User: A methionine sits amid the strands of this site on NirD, the small subunit of nitrite reductase from Paenibacillus. How does my minibinder meet it?

Target: METNTTTNRIRIANLNEIDRRGARTVRIHDTEIAVFRLSDGSVHALENRCPHKGGRLSEGMICGSAIHCPLHDWKVDLSTGRVQEPDTGCVTAYPTEIDGESGAVYIVI

Starting binder: MSPKEIRRETLRLLKENEREIERVFKEFEKVAFRASPKVQREFHRAERLFHMFRKEIKDTDNSKGELNDLLDSMKYIIEVAKKLKIVRKEILQ

Predicted starting complex, target first:
Amino acid sequence: METNTTTNRIRIANLNEIDRRGARTVRIHDTEIAVFRLSDGSVHALENRCPHKGGRLSEGMICGSAIHCPLHDWKVDLSTGRVQEPDTGCVTAYPTEIDGESGAVYIVI
Amino acid sequence: MSPKEIRRETLRLLKENEREIERVFKEFEKVAFRASPKVQREFHRAERLFHMFRKEIKDTDNSKGELNDLLDSMKYIIEVAKKLKIVRKEILQ
């Protein structure tokens, strides 16, 4: 018998509603989350607050595997939420799931 | 395209368009509040991307993937600038 573990999958959008190299924001409870779609079509979700001065990451520039914060150009890894050197810090990264049949995009909280 | 070719094309587009983009954004800022919310969001995003793009393209260590994203950003910024020029004319009529 497996242990009971409760996870929440929250549908936030259809994949076609998130432009490549773009972002969509959702608010879940008191947290704003940015959902990014990369040029390769992959989807990544981060807390939408840069650890430096709270810049909205959704308003930044996706470049490669990082989102560049619009306030001070801190580069945050989209997969891990970690800030790239020489800067330090991290934001919460949320697992994402995409339903291949419907295109529904979920975040796991 | 090779990383070198991508960077060269991106810089060529910047050189050809930079001054016009700056002019268009400056002029559109004066009337942005009269545009639709969608156009306002496009303008502000393109403006931020342009600022960040100009800083990042100076980095000589960009990967091919980063350079492809920069090229696509430059193309997007150019297209938004063209649209904003038209929208401004319509607003001022």

Model: That is target M61, covered by the binder's second and third helices, with polar contacts around it. Every structure and outcome here is a computed prediction, and real binding may differ.

User: Binder H51, in helix 2, has no steady contact with the target. Rate H51R: helps, hurts, or neutral?

Model: Helps greatly, by prediction. R51 hydrogen-bonds to the backbone of target P70, probably thanks to its longer reach. Target D73 also gains a salt bridge with binder K55 and is no longer near the like charge of binder E56. This variant becomes the incumbent, the design that new swaps build on.

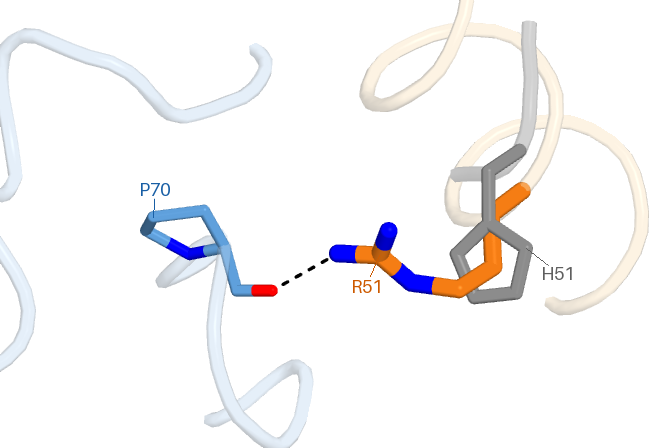
H51R beside target P70, with the old side chain gray, the new one orange and target residues blue. In every panel, a dashed line is a polar contact in that particular model; a bond that most other predictions lack is treated as absent in the text.

User: Binder M52, in helix 2, rests against target G60, M61, H68 and P70. Would M52Y help or hurt the interaction?

Model: It is expected to hurt badly. No reliable placement emerges for the binder, perhaps because a rigid ring cannot fit where flexible methionine lies.

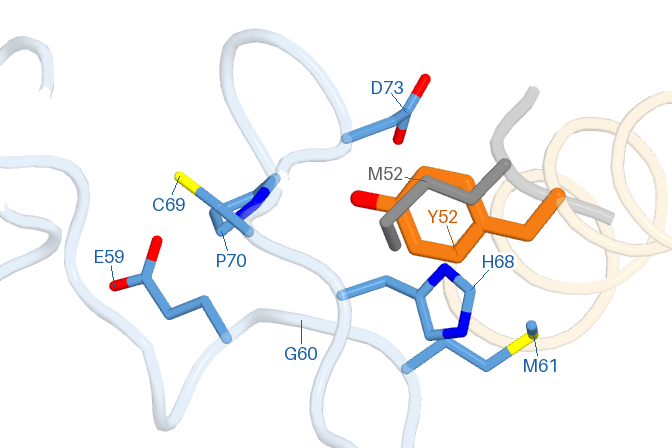
M52Y with target G60, M61, H68 and P70.

User: Binder R45 in helix 2 grazes target R21, and binder E66 in helix 3 leans on target C63. What is the expected affinity change for R45G+E66K?

Model: A large predicted decrease, with the docking left uncertain. Glycine may loosen the helix and lysine reverses a charge, but this trial cannot separate their effects.

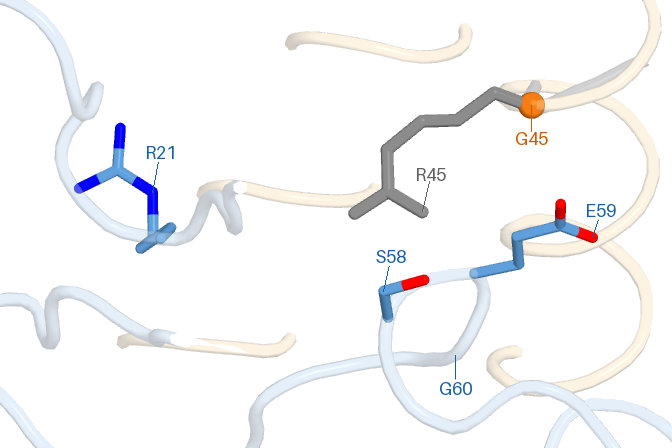
R45G, laid onto the earlier pose, near target R21, E59 and G60.

User: Binder D69, in helix 3, touches target R21 and C63 and hydrogen-bonds to S39 and the G64 backbone. How does D69N rate?

Model: It hurts severely in the prediction, which finds no dependable arrangement. Asparagine is similar in size, so the site probably needs aspartate's charge or its two hydrogen-bond-accepting oxygens.

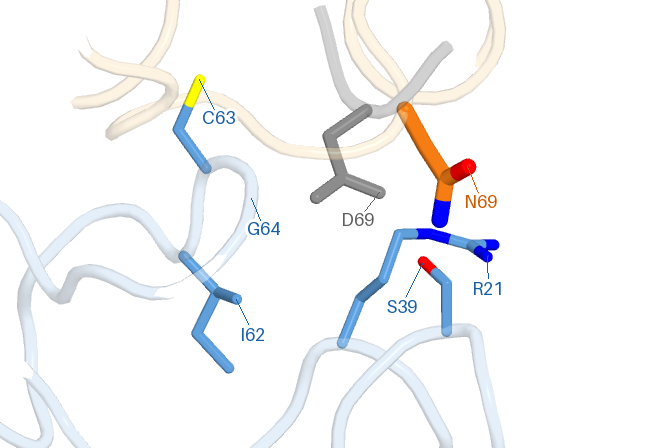
D69N, laid onto the earlier pose, near target R21, S39 and G64.

User: Would M52I+E66L help or hurt, given binder M52's contacts with target G60, M61, H68 and P70, and binder E66's with target C63?

Model: Hurt, as modelled. I52 meets target M61, H68 and D73, and L66 meets target C63 and G64. Binder R45 and D69 gain contacts, but binder R48 loses target E59 and binder R51 loses target P70. Branched isoleucine may seat helix 2 differently, though either swap could be responsible.

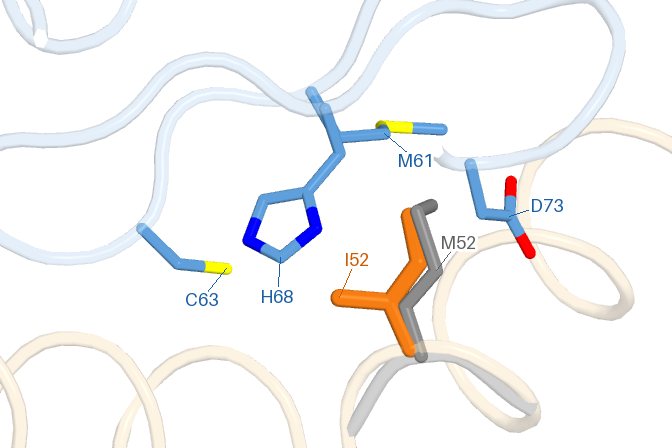
M52I with target M61, H68 and D73, the old binder laid onto the new pose.

User: Binder D72, in helix 3, lies against target R21 and forms a salt bridge with it. What affinity change is expected for D72E?

Model: A predicted increase, making this the incumbent. The longer E72 still touches R21 but lacks the salt bridge, so the contacts do not explain the gain.

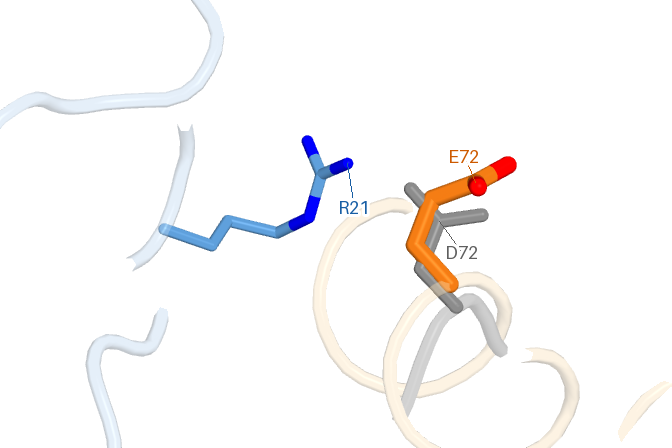
D72E beside target R21.

User: Binder M52 now touches target G60, M61 and P70, while its neighbour F53 just brushes M61. Rate M52L+F53I.

Model: Predicted to hurt greatly. The binder shifts, with L52 on target M61, C63 and H68 and I53 making no lasting contact. Despite new contacts elsewhere, binder R45 loses its hydrogen bond to target R21, and binder K55 its salt bridge with target D73. Either change in shape might cause the shift.

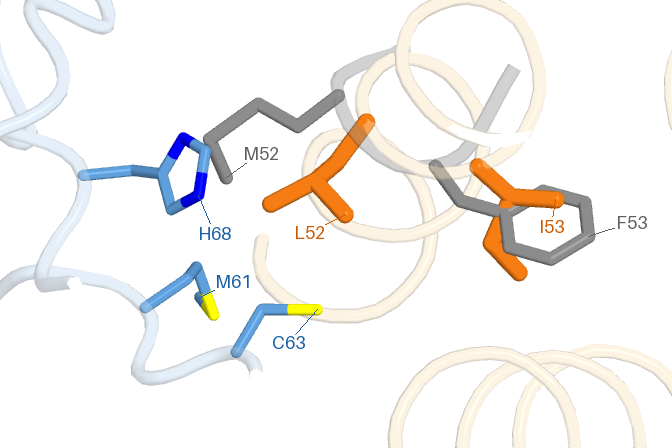
M52L+F53I with target M61, C63 and H68, the old binder laid onto the new pose.

User: In helix 3, binder G65 skims target G64, and binder S73 skims target M61. Would G65K+S73T help or hurt?

Model: Help, the prediction says, and both swaps join the incumbent. K65 settles against target G64, while T73 lightly touches target R21 and M61. Closer packing or a steadier helix without glycine could contribute, but neither swap can take sole credit.

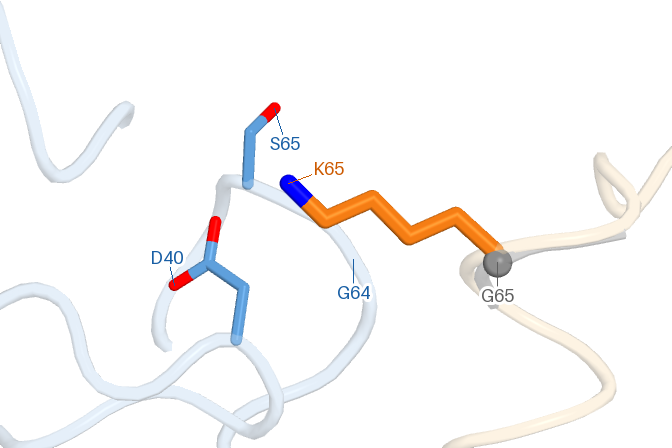
G65K near target D40, G64 and S65.

User: Binder D69 still bonds to target S39 and G64, alongside R21 and C63. What should D69L do to affinity?

Model: Lower it sharply, by prediction, with no trustworthy pose. Leucine's side chain cannot accept hydrogen bonds, which likely leaves those polar partners unsatisfied.

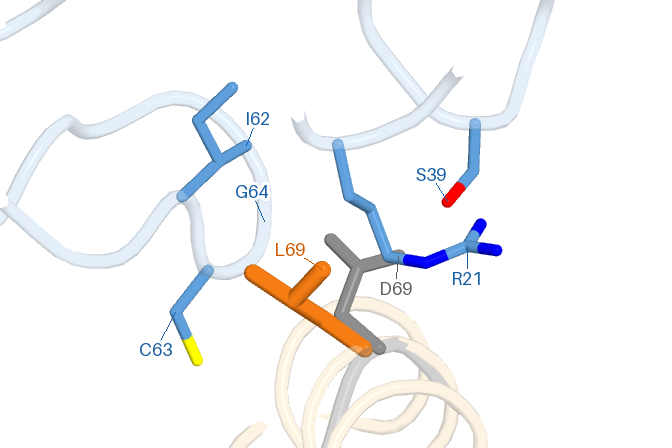
D69L, laid onto the earlier pose, near target S39, C63 and G64.

User: Binder M52 spans target G60, M61, H68 and P70. Does M52G rate as helpful, harmful or neutral?

Model: Very harmful, as computed. G52 scarcely reaches target M61 and D73, and a new salt bridge from binder K65 to target D40 does not compensate. This patch apparently needs filling by a side chain of suitable shape.

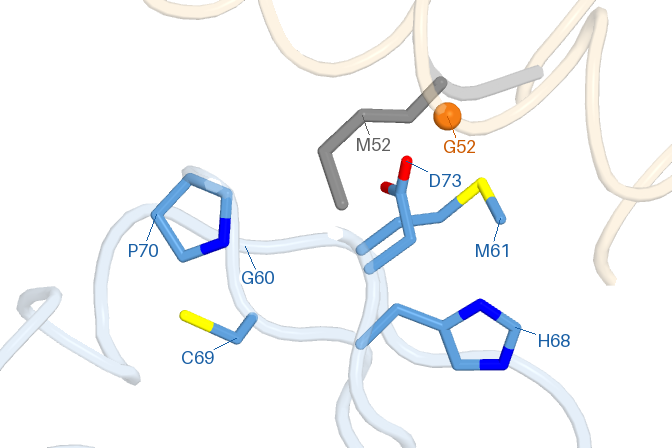
M52G with target G60, M61, H68 and P70.

User: Binder E66 and D69 both touch target C63, and D69 also engages target R21, S39 and G64. Would E66D+D69P help or hurt?

Model: Hurt heavily, in the model, leaving the binder's position unresolved. Proline removes the carboxylate and may distort helix 3, although the shorter side chain at 66 could matter too.

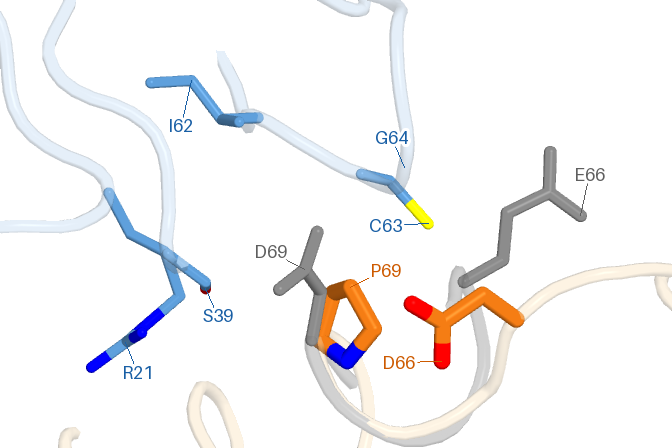
E66D+D69P, laid onto the earlier pose, near target S39, C63 and G64.

User: Binder L49, in helix 2, presses on target M61. What is the expected affinity change for L49E?

Model: A large computed decrease. E49 still touches M61, so the likely cost is burying a charge against a nonpolar side chain.

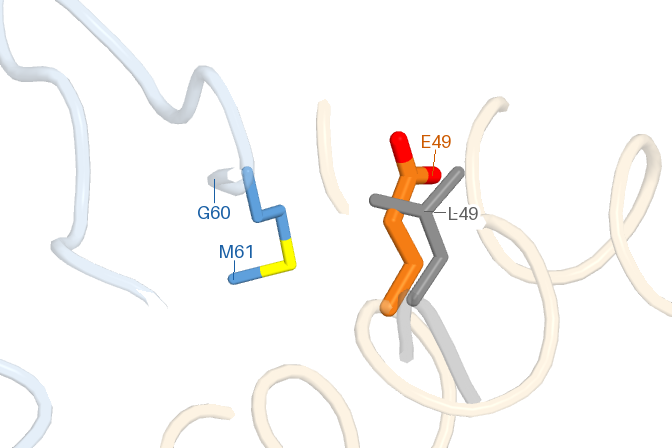
L49E beside target G60 and M61.

User: In the incumbent, binder R45 hydrogen-bonds to the backbone of target R21. Rate R45F.

Model: It is predicted to hurt a great deal, and no convincing complex results. Phenylalanine's ring cannot donate that hydrogen bond, which may be what holds this part of helix 2 in place.

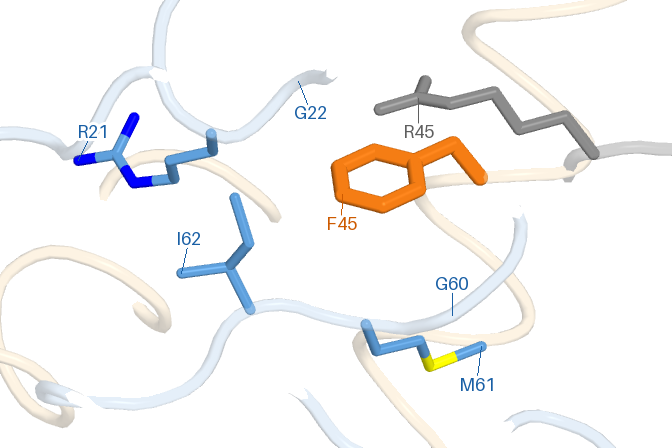
R45F near target R21, G22 and M61.

User: Would M52Y help or hurt on the present incumbent, where binder M52 still covers target G60, M61, H68 and P70?

Model: The prediction is again far worse, with no reliable placement. The helix 3 swaps seem to make no room for the ring.

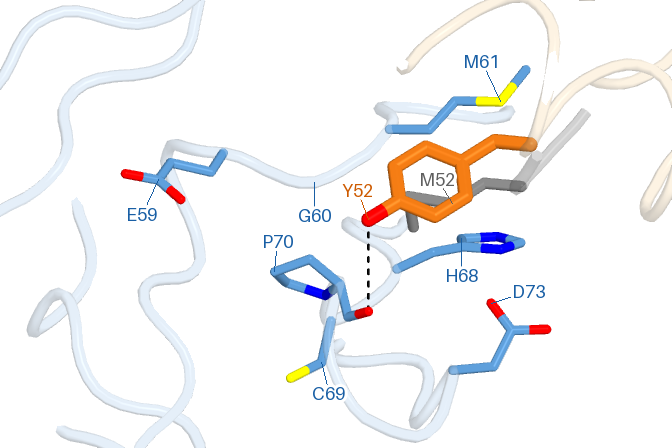
M52Y with target M61, H68, P70 and D73.

User: What affinity change is expected for D69P alone, replacing the aspartate that bonds to target S39 and G64?

Model: A steep predicted drop, with the docking uncertain, so proline is damaging even without E66D. Helix strain may contribute, but the loss of the carboxylate is common to every swap tried here.

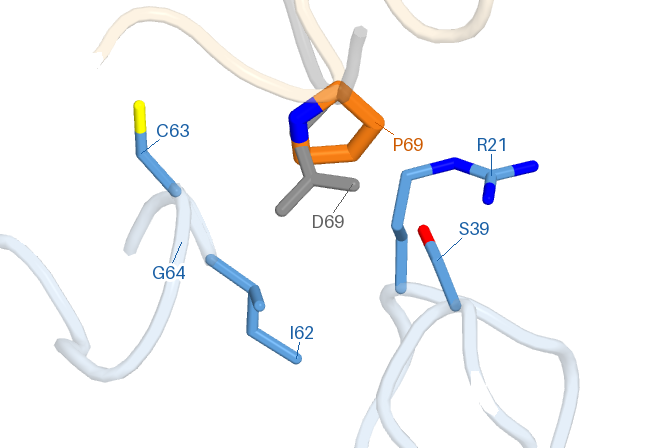
D69P, laid onto the earlier pose, near target R21, S39 and G64.

User: Binder K65 sits against target G64. Rate K65E: helps, hurts, or neutral?

Model: About neutral, by prediction, so the incumbent keeps K65. E65 only grazes G64, suggesting that neither the positive charge nor that closer contact matters much.

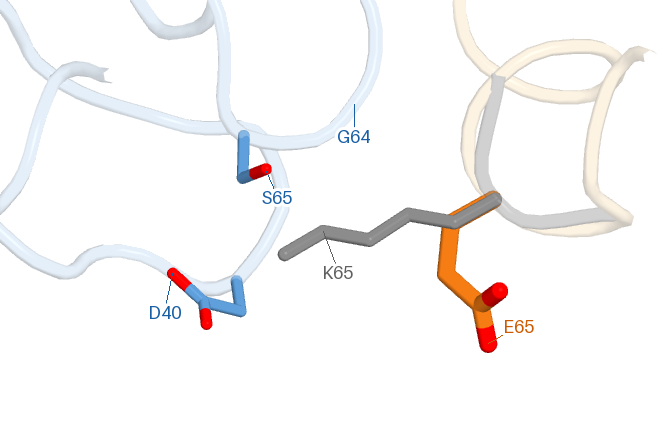
K65E near target D40, G64 and S65.

User: Which design comes out best, and what does this target want?

Model: The best carries H51R+G65K+D72E+S73T. It is predicted to bind far better than the start, with a confidently modelled interface.

Its sequence: MSPKEIRRETLRLLKENEREIERVFKEFEKVAFRASPKVQREFHRAERLFRMFRKEIKDTDNSKKELNDLLETMKYIIEVAKKLKIVRKEILQ

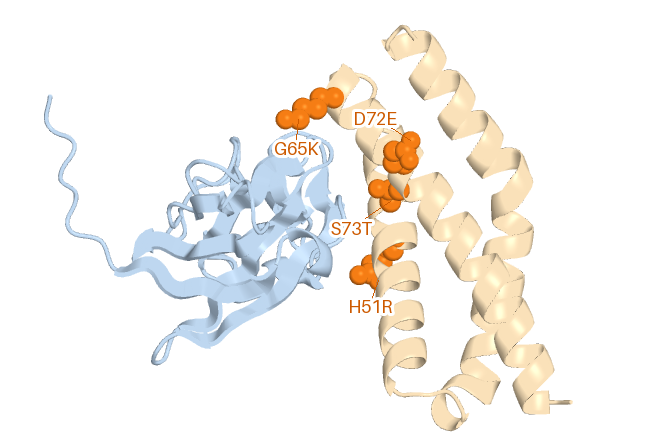
The whole complex, target pale blue and binder pale orange, with side chains that differ from the start as orange spheres.

The predictions favor a nonpolar centre, with binder L49, M52 and L70 covering target M61. At 52 they prefer methionine, long and unbranched, reaching across target G60, H68 and P70.

Around that centre they favor aspartate at binder 69, bonding to target S39 and G64, and arginine at binder 45, bonding to the target R21 backbone. Binder R48 holds the backbone of target E59, while binder K55 and E56 pair with target D73 and K75, though no swap tests those three. Arginine at binder 51 is preferred, even though its bond to target P70 is absent from the final model, as is glutamate at 72. Binder 65 accepts either charge.

The predictions argue against glutamate at binder 49, tyrosine or glycine at 52, phenylalanine at 45, and giving up the carboxylate at 69, even for asparagine.